# Side-chain changes in a minibinder against a CBS domain protein

A binder for this site must cover nonpolar side chains on exposed helices while accommodating the acidic and basic groups around them, which are costly to bury without a partner. The target was a CBS domain-containing protein from Rhizobiaceae, and the binder was a 65-residue miniprotein with two helices. All structures and binding effects described here were computed, and none was measured.

Target sequence: MQIAEIMTRNVHLARPENTLHEAAVMMADHDIGFLPVADESGLVGTITDRDIVVRAIAPGRDGETLVGDTMSTSVTYCFSDEQVEDVVRHMGALQVRRLAVLDRHNRLAGVVSLADAARAAPDAAGSGLKEIVEPTEGATYRPLP

Starting binder: MKLSKKEEFYRVIRKLFKRALREMAQELRELIKSGADPEEIKAFAEEYKRLQRFFQRFLEEEAKQ

Predicted structure:
């Protein structure tokens, strides 16, 4: 089973030149907390609701601050043609619950979560997937560069 | 009724704070349940409380508007 079969295809994404106001509206309107950030070169970063709050709002910046000035540039991703079991193992190793999904031309194809994998392939590698979802995946924050 | 751009910004940021706090609270609960390293639990709990204080300051600033 490939990631392409389980990923969310109607991904909401931001551009580095978007304002944080625009990104926050997108997050609020779609009830999401994770936006891949892309430009003409492809995926260039990620931004979360926590990034906006902690990096911009708490220090007193306003909504005209740019996504590109707030986003994380240490990007974690997978390819749409990868196997679900391999990607779940990769998520566990990186301690992340979501990945941006690229095609082999490095274009954004979707977003995948451990929840998506659990629903589609609950026992694809025996009980390993469920263990990754429950006990060892503890954080939503990204690894530092 | 359409809010002004500034009022809309405060509304959506309030939603983002609430969502982020809700997700962090759930993750902290999962870390404790899974038996994670006590120092990781403590560090995450401190980040959660820090975000709560930021939200409180945000609400106080919004009220002055």
């Amino acid at each position: 089973m490939q990631i392409a079969e389980i990923m969310t295809r109607n991904v909401h994404l931001a551009r580095p030149e978007n304002t944080l106001h625009e990104a926050a509206v997108m997050m609020a309107d779609h009830d999401i907390g994770f936006l891949p950030v892309a430009d003409e070169s492809g995926l260039v970063g990620t931004i979360t609701d926590r990034d906006i709050v902690v990096r911009a709002i708490a220090p007193g910046r306003d909504g005209e601050t740019l996504v590109g000035d707030t986003m994380s540039t240490s990007v974690t991703y997978c390819f749409s043609d990868e196997q679900v079991e391999d990607v779940v193992r990769h998520m566990g190793a990186l301690q992340v619950r979501r990945l941006a999904v690229l095609d082999r031309h490095n274009r954004l194809a979707g977003v995948v979560s451990l929840a998506d994998a659990a629903r589609a392939a609950p026992d694809a590698a025996g009980s390993g997937l469920k263990e990754i979802v429950e006990p060892t995946e503890g954080a939503t924050y990204r690894p530092l560069p | 009724m359409k809010l002004s751009k500034k009022e809309e910004f405060y509304r959506v940021i309030r939603k983002l704070f609430k969502r982020a706090l809700r997700e962090m609270a759930q993750e902290l609960r999962e870390l404790i349940k899974s038996g994670a390293d006590p120092e990781e639990i403590k560090a995450f709990a401190e980040e959660y409380k820090r975000l709560q204080r930021f939200f409180q300051r945000f609400l106080e600033e919004e009220a002055k508007q």

Each design was compared with the parent sequence, meaning the best binder up to that point.

## 1. Positions 16 and 51

Tyrosine in place of Leu16, with isoleucine in place of Leu51, gave a much poorer predicted binder. Leu16, on the binder's first helix, had rested against target Ala24, Met27, Ala28 and Asp49, while Leu51 had no consistent contact. Tyrosine may have been too bulky, but the variant could not be placed reliably.

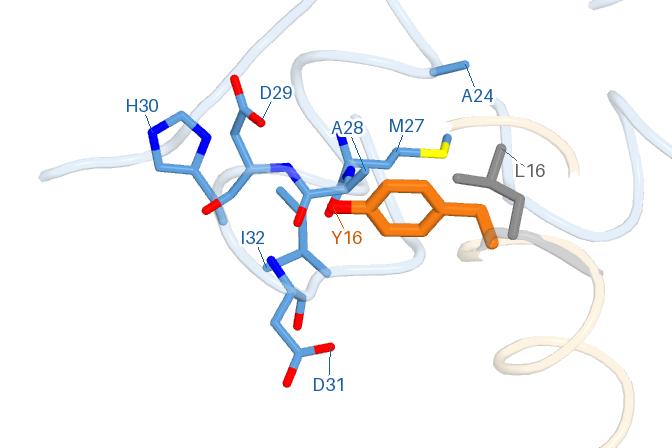
Tyrosine in place of Leu16, overlaid on the parent pose near target Ala24, Met27 and Ala28, with the old side chain gray, the new one orange and target residues blue. Dashes in these pictures mark polar contacts in a single prediction; the text follows the consensus of the predictions, so the two can differ.

## 2. Position 5

Arginine in place of Lys5 was predicted to be neutral and was not retained. Lysine had only grazed target His21 and Glu64. Arginine lay against the former and formed a salt bridge with the latter, perhaps too exposed to water to matter.

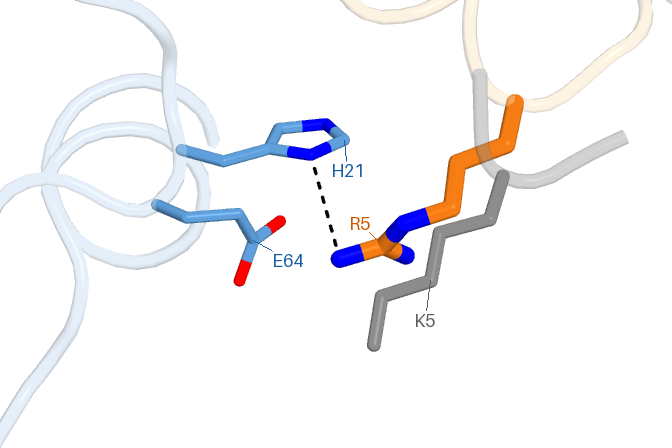
Arginine in place of Lys5, with target His21 and Glu64.

## 3. Positions 16 and 31

Affinity was expected to fall with serine in place of Leu16 and isoleucine in place of Leu31. The binding mode became uncertain. Binder Leu31 had made no lasting contact, so the likelier cause was that small, polar serine could not cover the surface around target Ala24 and Met27.

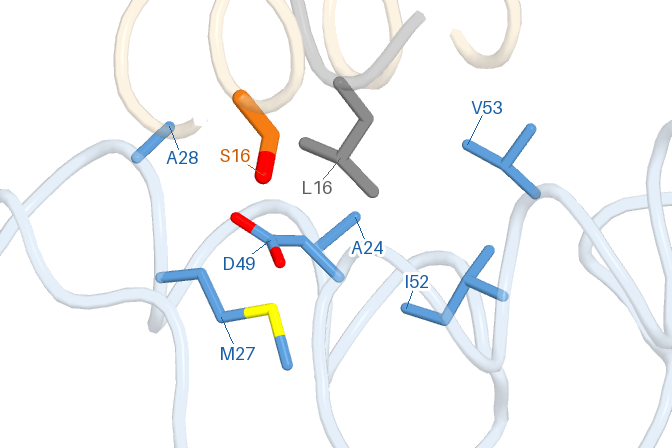
Serine in place of Leu16, with target Ala24, Met27, Ala28 and Asp49.

## 4. Positions 27, 54 and 58

Lysine in place of Glu27, leucine in place of Phe54 and aspartate in place of Phe58 were together predicted to be strongly deleterious. No dependable pose emerged. The mutations reversed a charge that had paired with target Arg97 and removed the second-helix rings covering target Ala58 and Ile57; any of these could have contributed.

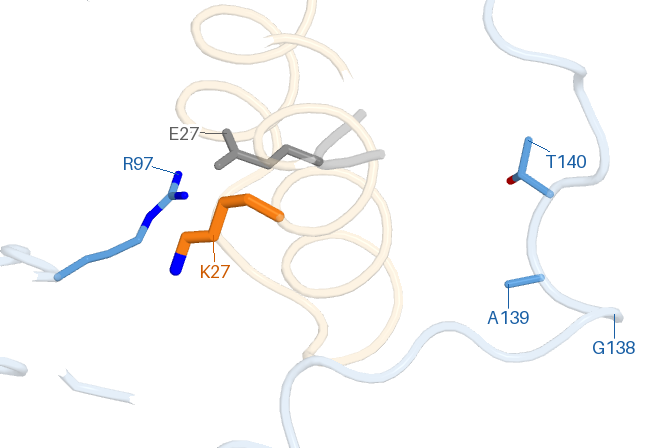
Lysine in place of Glu27, with target Arg97.

## 5. Positions 15, 19 and 47

A far poorer predicted binder resulted from glutamate in place of Lys15, glutamine in place of Arg19 and methionine in place of Glu47. Binder Arg19 had formed a salt bridge with target Asp31, and binder Glu47 another with target Arg50. Neutral side chains could preserve neither, and the complex was poorly defined. Lys15 had no regular partner.

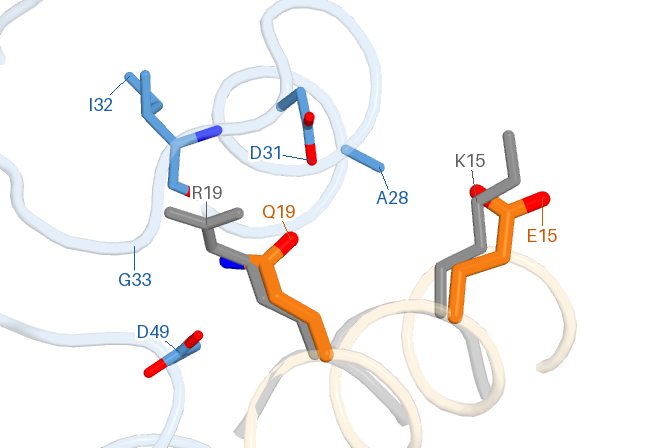
Glutamine in place of Arg19 and glutamate in place of Lys15, overlaid on the parent pose near target Ala28, Asp31 and Ile32.

## 6. Positions 24 and 47

Isoleucine in place of both Met24 and Glu47 was expected to reduce affinity. Met24 had not engaged the target consistently, so losing the charge partner of target Arg50 was a plausible cause, although the new pose was too uncertain to interpret.

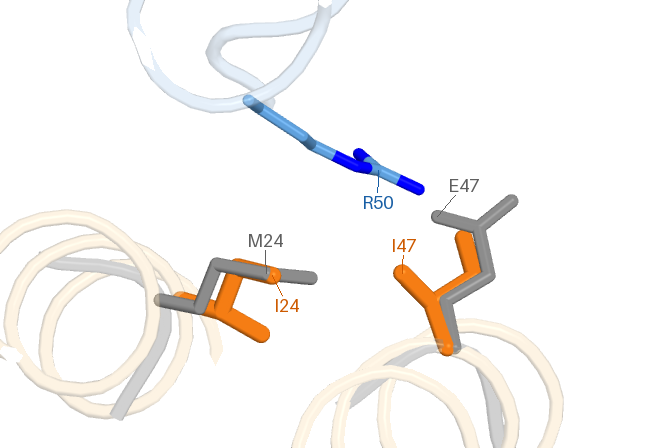
Isoleucine in place of Glu47 and Met24, overlaid on the parent pose near target Arg50.

## 7. Position 19

Alanine in place of Arg19, alone, was predicted to be deleterious. Arginine had lain along target Asp31 and Ile32, bonding to both the side chain and backbone of Asp31. A methyl group offers neither that reach nor that polarity, which probably explained why the model found no convincing pose.

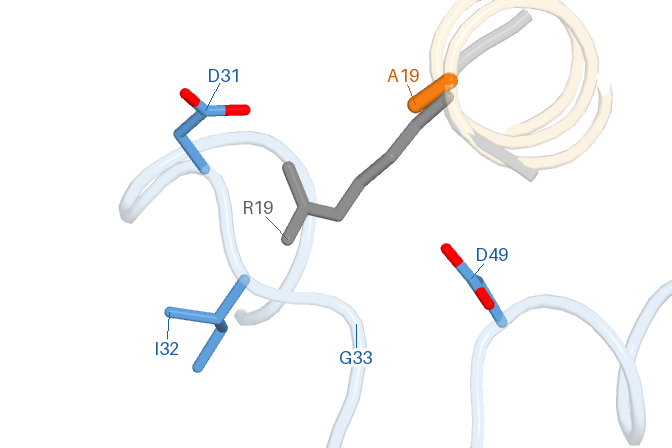
Alanine in place of Arg19, overlaid on the parent pose near target Asp31 and Ile32.

## 8. Positions 11, 19, 31 and 54

This design combined glutamine in place of Arg11, alanine in place of Arg19, glutamate in place of Leu31 and glycine in place of Phe54, and was a poorer predicted binder. Its placement was unresolved. Besides the Arg19 interactions, it gave up the ring against target Ala58 for a residue that tends to destabilize helices.

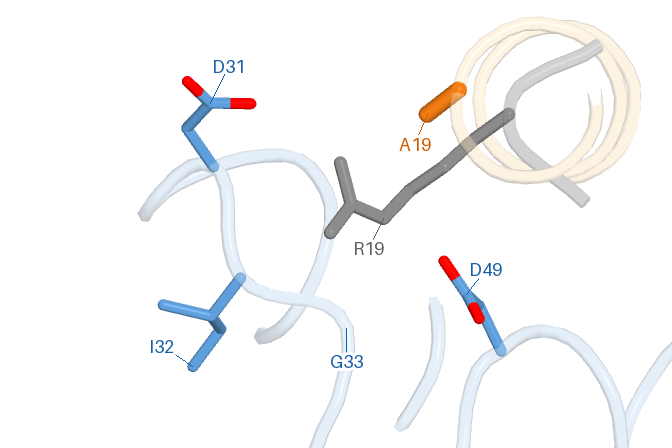
Alanine in place of Arg19, with target Asp31, Ile32 and Asp49.

## 9. Position 19

Glutamine in place of Arg19 left predicted affinity essentially unchanged, and arginine was kept. Glutamine lost the salt bridge but still lay against target Asp31 and Ile32, and it hydrogen-bonded to the Ile32 backbone and to Asp49. Length and hydrogen bonding thus appeared sufficient without charge, suggesting that this mutation alone did not account for design 5.

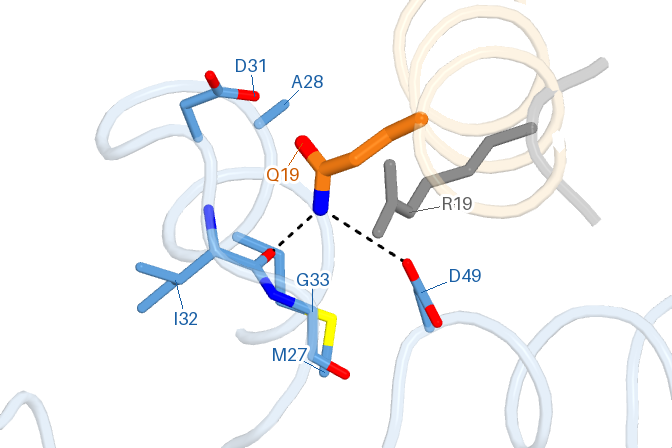
Glutamine in place of Arg19, with target Asp31, Ile32 and Asp49.

## 10. Positions 9, 20 and 34

Tryptophan in place of Phe9, isoleucine in place of Ala20 and alanine in place of Ser34 gave a much better predicted binder, which became the parent sequence. Tryptophan kept the contacts with target His21, Ile57, Asp62 and Gly63 and added Leu20. Binder Ala20 had scarcely reached target Asp49, whereas isoleucine met Asp49, Arg50 and Val53. Ala34 only brushed target Lys130.

Greater nonpolar burial along the first helix probably helped, but the pose also shifted, and no mutation was tested separately.

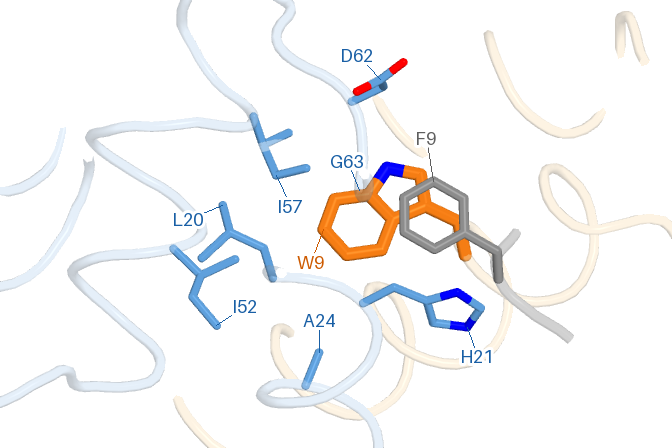
Tryptophan in place of Phe9, with target Leu20, His21, Ile57, Asp62 and Gly63.

## 11. Positions 40, 51, 54 and 58

Aspartate in place of Glu40, asparagine in place of Leu51, tyrosine in place of Phe54 and methionine in place of Phe58 were jointly expected to reduce affinity. Phe54 had touched target Val53, Ile57, Ala58 and Pro145; tyrosine kept only Val53. Asn51 exchanged packing on target Leu144 for a hydrogen bond to Arg50. Met58 still met target Ile57, and Asp40 remained near the like charge of target Glu134. Thinner nonpolar coverage was a likely cause.

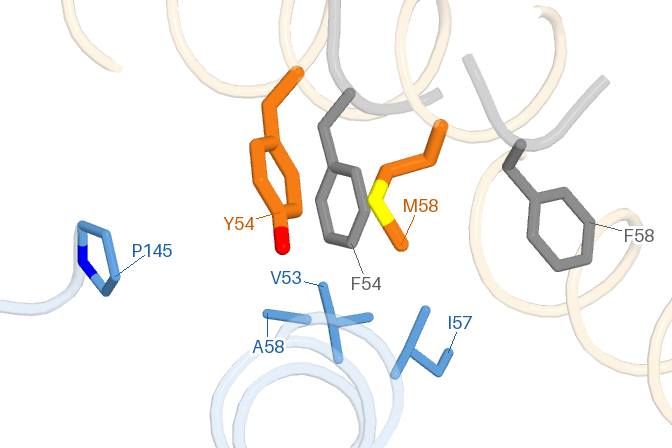
Tyrosine in place of Phe54 and methionine in place of Phe58, with target Val53, Ile57, Ala58 and Pro145.

## 12. Position 51

Phenylalanine in place of Leu51 was predicted to be beneficial and was carried forward. The side chain left target Leu144 and settled against Arg50, Val53 and Val54, while binder Ile20 lost touch with Val53. The broad ring presumably suited the two valines and the aliphatic stem of the arginine.

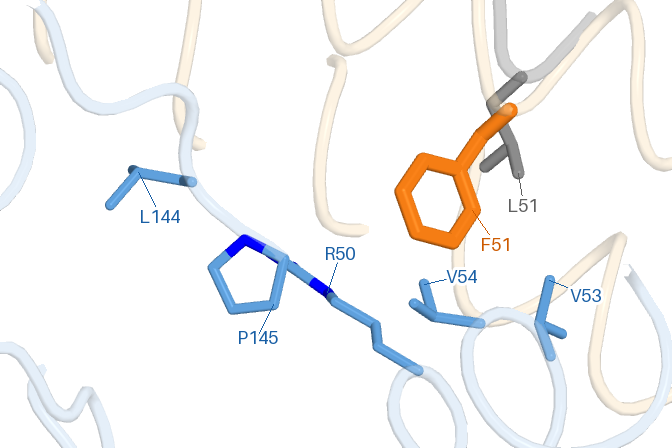
Phenylalanine in place of Leu51, with target Arg50, Val53, Val54 and Leu144.

## 13. Positions 40 and 54

Arginine in place of Glu40 and tryptophan in place of Phe54 were expected to enhance affinity, and both entered the parent sequence. Glu40 had sat beside the equally negative target Glu134; arginine instead lay against Val133 and hydrogen-bonded to its backbone. Tryptophan added target Val54 to the Val53 and Ala58 contacts, and binder Glu8 gained a hydrogen bond to target His21. Relieved repulsion and wider packing could both have contributed.

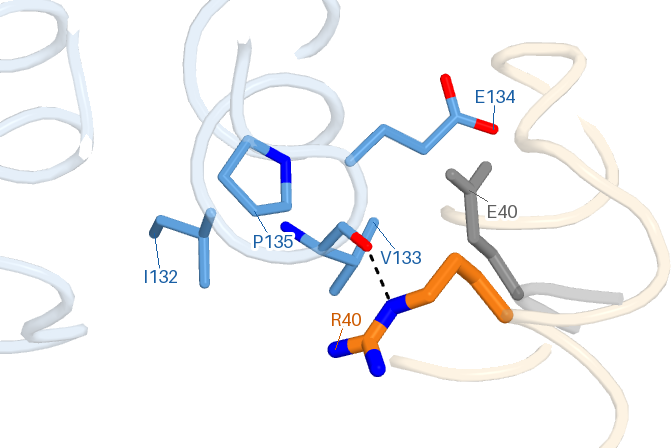
Arginine in place of Glu40, with target Val133 and Glu134.

## 14. Position 5

On this parent sequence, arginine in place of Lys5 was predicted to be neutral and was not adopted. Lysine already touched target His21 and paired with Glu64, and arginine did the same. New contacts elsewhere, with target Leu129 and Lys130, brought no evident benefit.

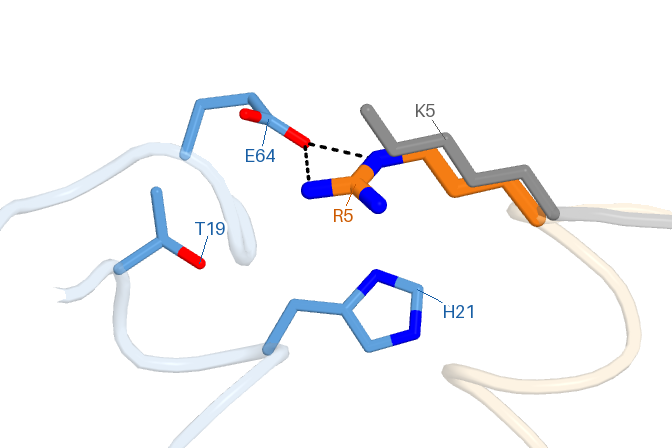
Arginine in place of Lys5, with target His21 and Glu64.

## 15. Positions 17, 24, 30 and 31

Lysine in place of both Phe17 and Leu31, leucine in place of Met24 and glutamine in place of Glu30 produced a far poorer predicted binder. Phe17 had covered target Val53 and Ile57, and Leu31 had met Val133. Neither lysine kept a contact, consistent with the cost of burying charge against hydrocarbon. Gln30 was also disengaged, and Leu24 reaching target Arg50 did not compensate.

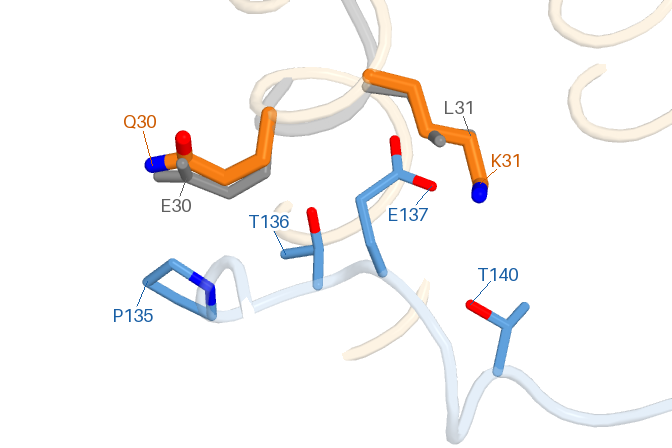
Lysine in place of Leu31 and glutamine in place of Glu30, with the parent overlaid on the new pose near target Pro135, Thr136 and Glu137.

## 16. Positions 1, 4, 12 and 44

Proline in place of Met1, threonine in place of Ser4, alanine in place of Val12 and glutamine in place of Phe44 were together predicted to be beneficial, giving a new parent sequence. Only Ala12 touched the target consistently, keeping Ala24 and Val25 but losing Ala28. Elsewhere, binder Trp9 reached target Ala24, and binder Arg11 and Glu30 formed salt bridges with target Asp29 and Arg97, respectively. A smaller residue may have let the helix sit closer, although the cause was not isolated.

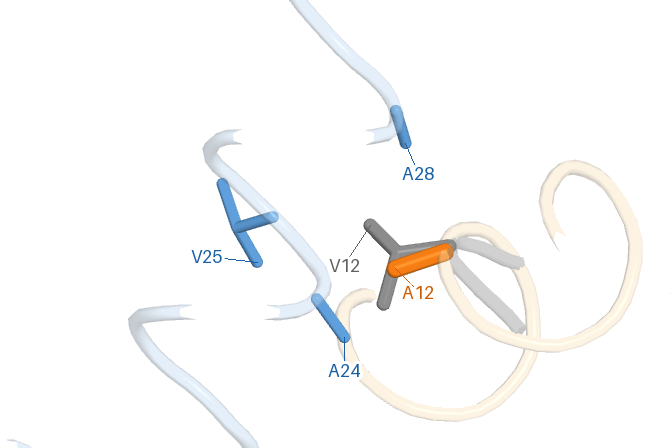
Alanine in place of Val12, with target Ala24, Val25 and Ala28.

## 17. Position 5

Predicted affinity held steady with proline in place of Lys5, and lysine was retained. Contact with target His21 dwindled, and binder Arg40 no longer rested on target Val133. Together with the arginine results, this suggested that position 5 contributed little.

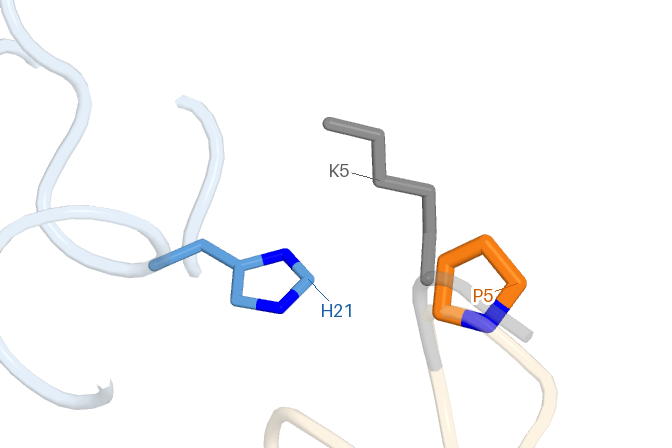
Proline in place of Lys5, with target His21.

## 18. Positions 11, 16 and 36

Tyrosine in place of both Arg11 and Leu16, with valine in place of Ala36, was expected to reduce affinity sharply. Tyr16 lost target Ala28 but reached Ile52 and hydrogen-bonded to the Ala24 backbone, and Val36 met target Lys130. The salt bridges to target Asp29 and Arg97 disappeared, as did binder Ala12's contact with target Val25. The larger ring may have disturbed the seating of the helix, but the loss of Arg11 could also have mattered.

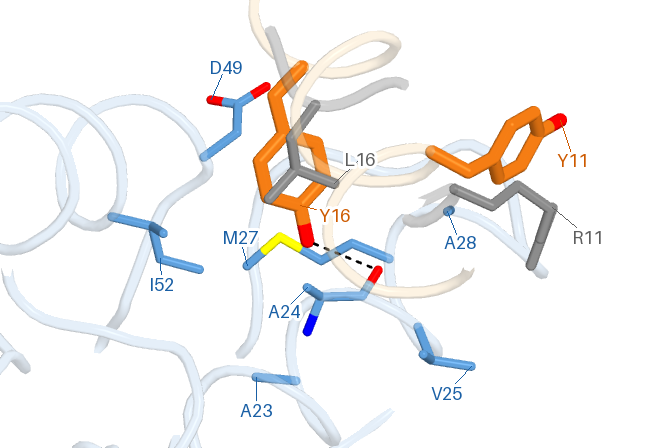
Tyrosine in place of Leu16 and Arg11, with target Ala24, Val25, Met27, Ala28 and Ile52.

## The best design and what the target favored

Design 16 was the best overall, combining its mutations with those of designs 10, 12 and 13. It was a far better predicted binder than the start, with a confidently modelled interface.

Final binder: PKLTKKEEWYRAIRKLFKRILREMAQELRELIKAGADPERIKAQAEEYKRFQRWFQRFLEEEAKQ

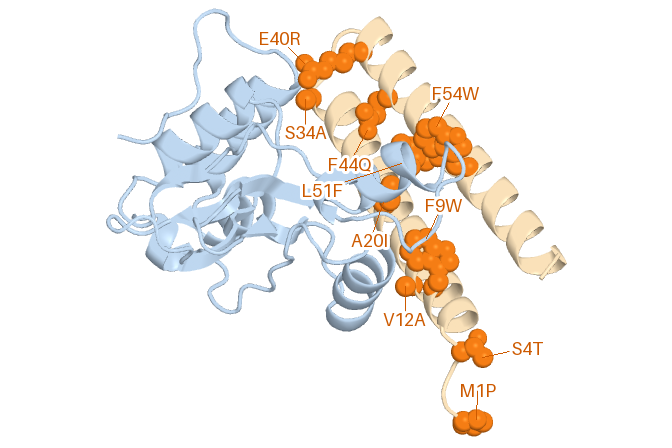
The final complex, with the target pale blue, the binder pale orange and side chains that differ from the start as orange spheres.

The predictions favored a nonpolar core fitted to two target helices. On the binder's first helix, Trp9 covered target Leu20, His21 and Ile57, while small Ala12 and medium-sized Leu16 faced the stretch from Ala24 to Ala28. Binder Ile13, Phe17 and Ile20, together with Phe51, Trp54 and Phe58 on the second helix, covered the patch formed by target Arg50, Val53, Val54, Ile57 and Ala58. Among these, only the gain from Phe51 was isolated.

Around that core, the predictions favored a long hydrogen-bonding side chain, arginine or glutamine, at binder position 19, facing target Asp31 and Asp49. The best design also set Arg11 against target Asp29, Glu27 and Glu30 against target Arg97, and Leu31 and Arg40 against target Val133. Binder position 5 was tolerant.

The predictions argued against alanine at binder position 19. Less certainly, because these mutations came in groups, they disfavored serine or tyrosine at 16, charged residues at 17, 31 or 58, a reversed charge at 27, and shrinking the ring at 54.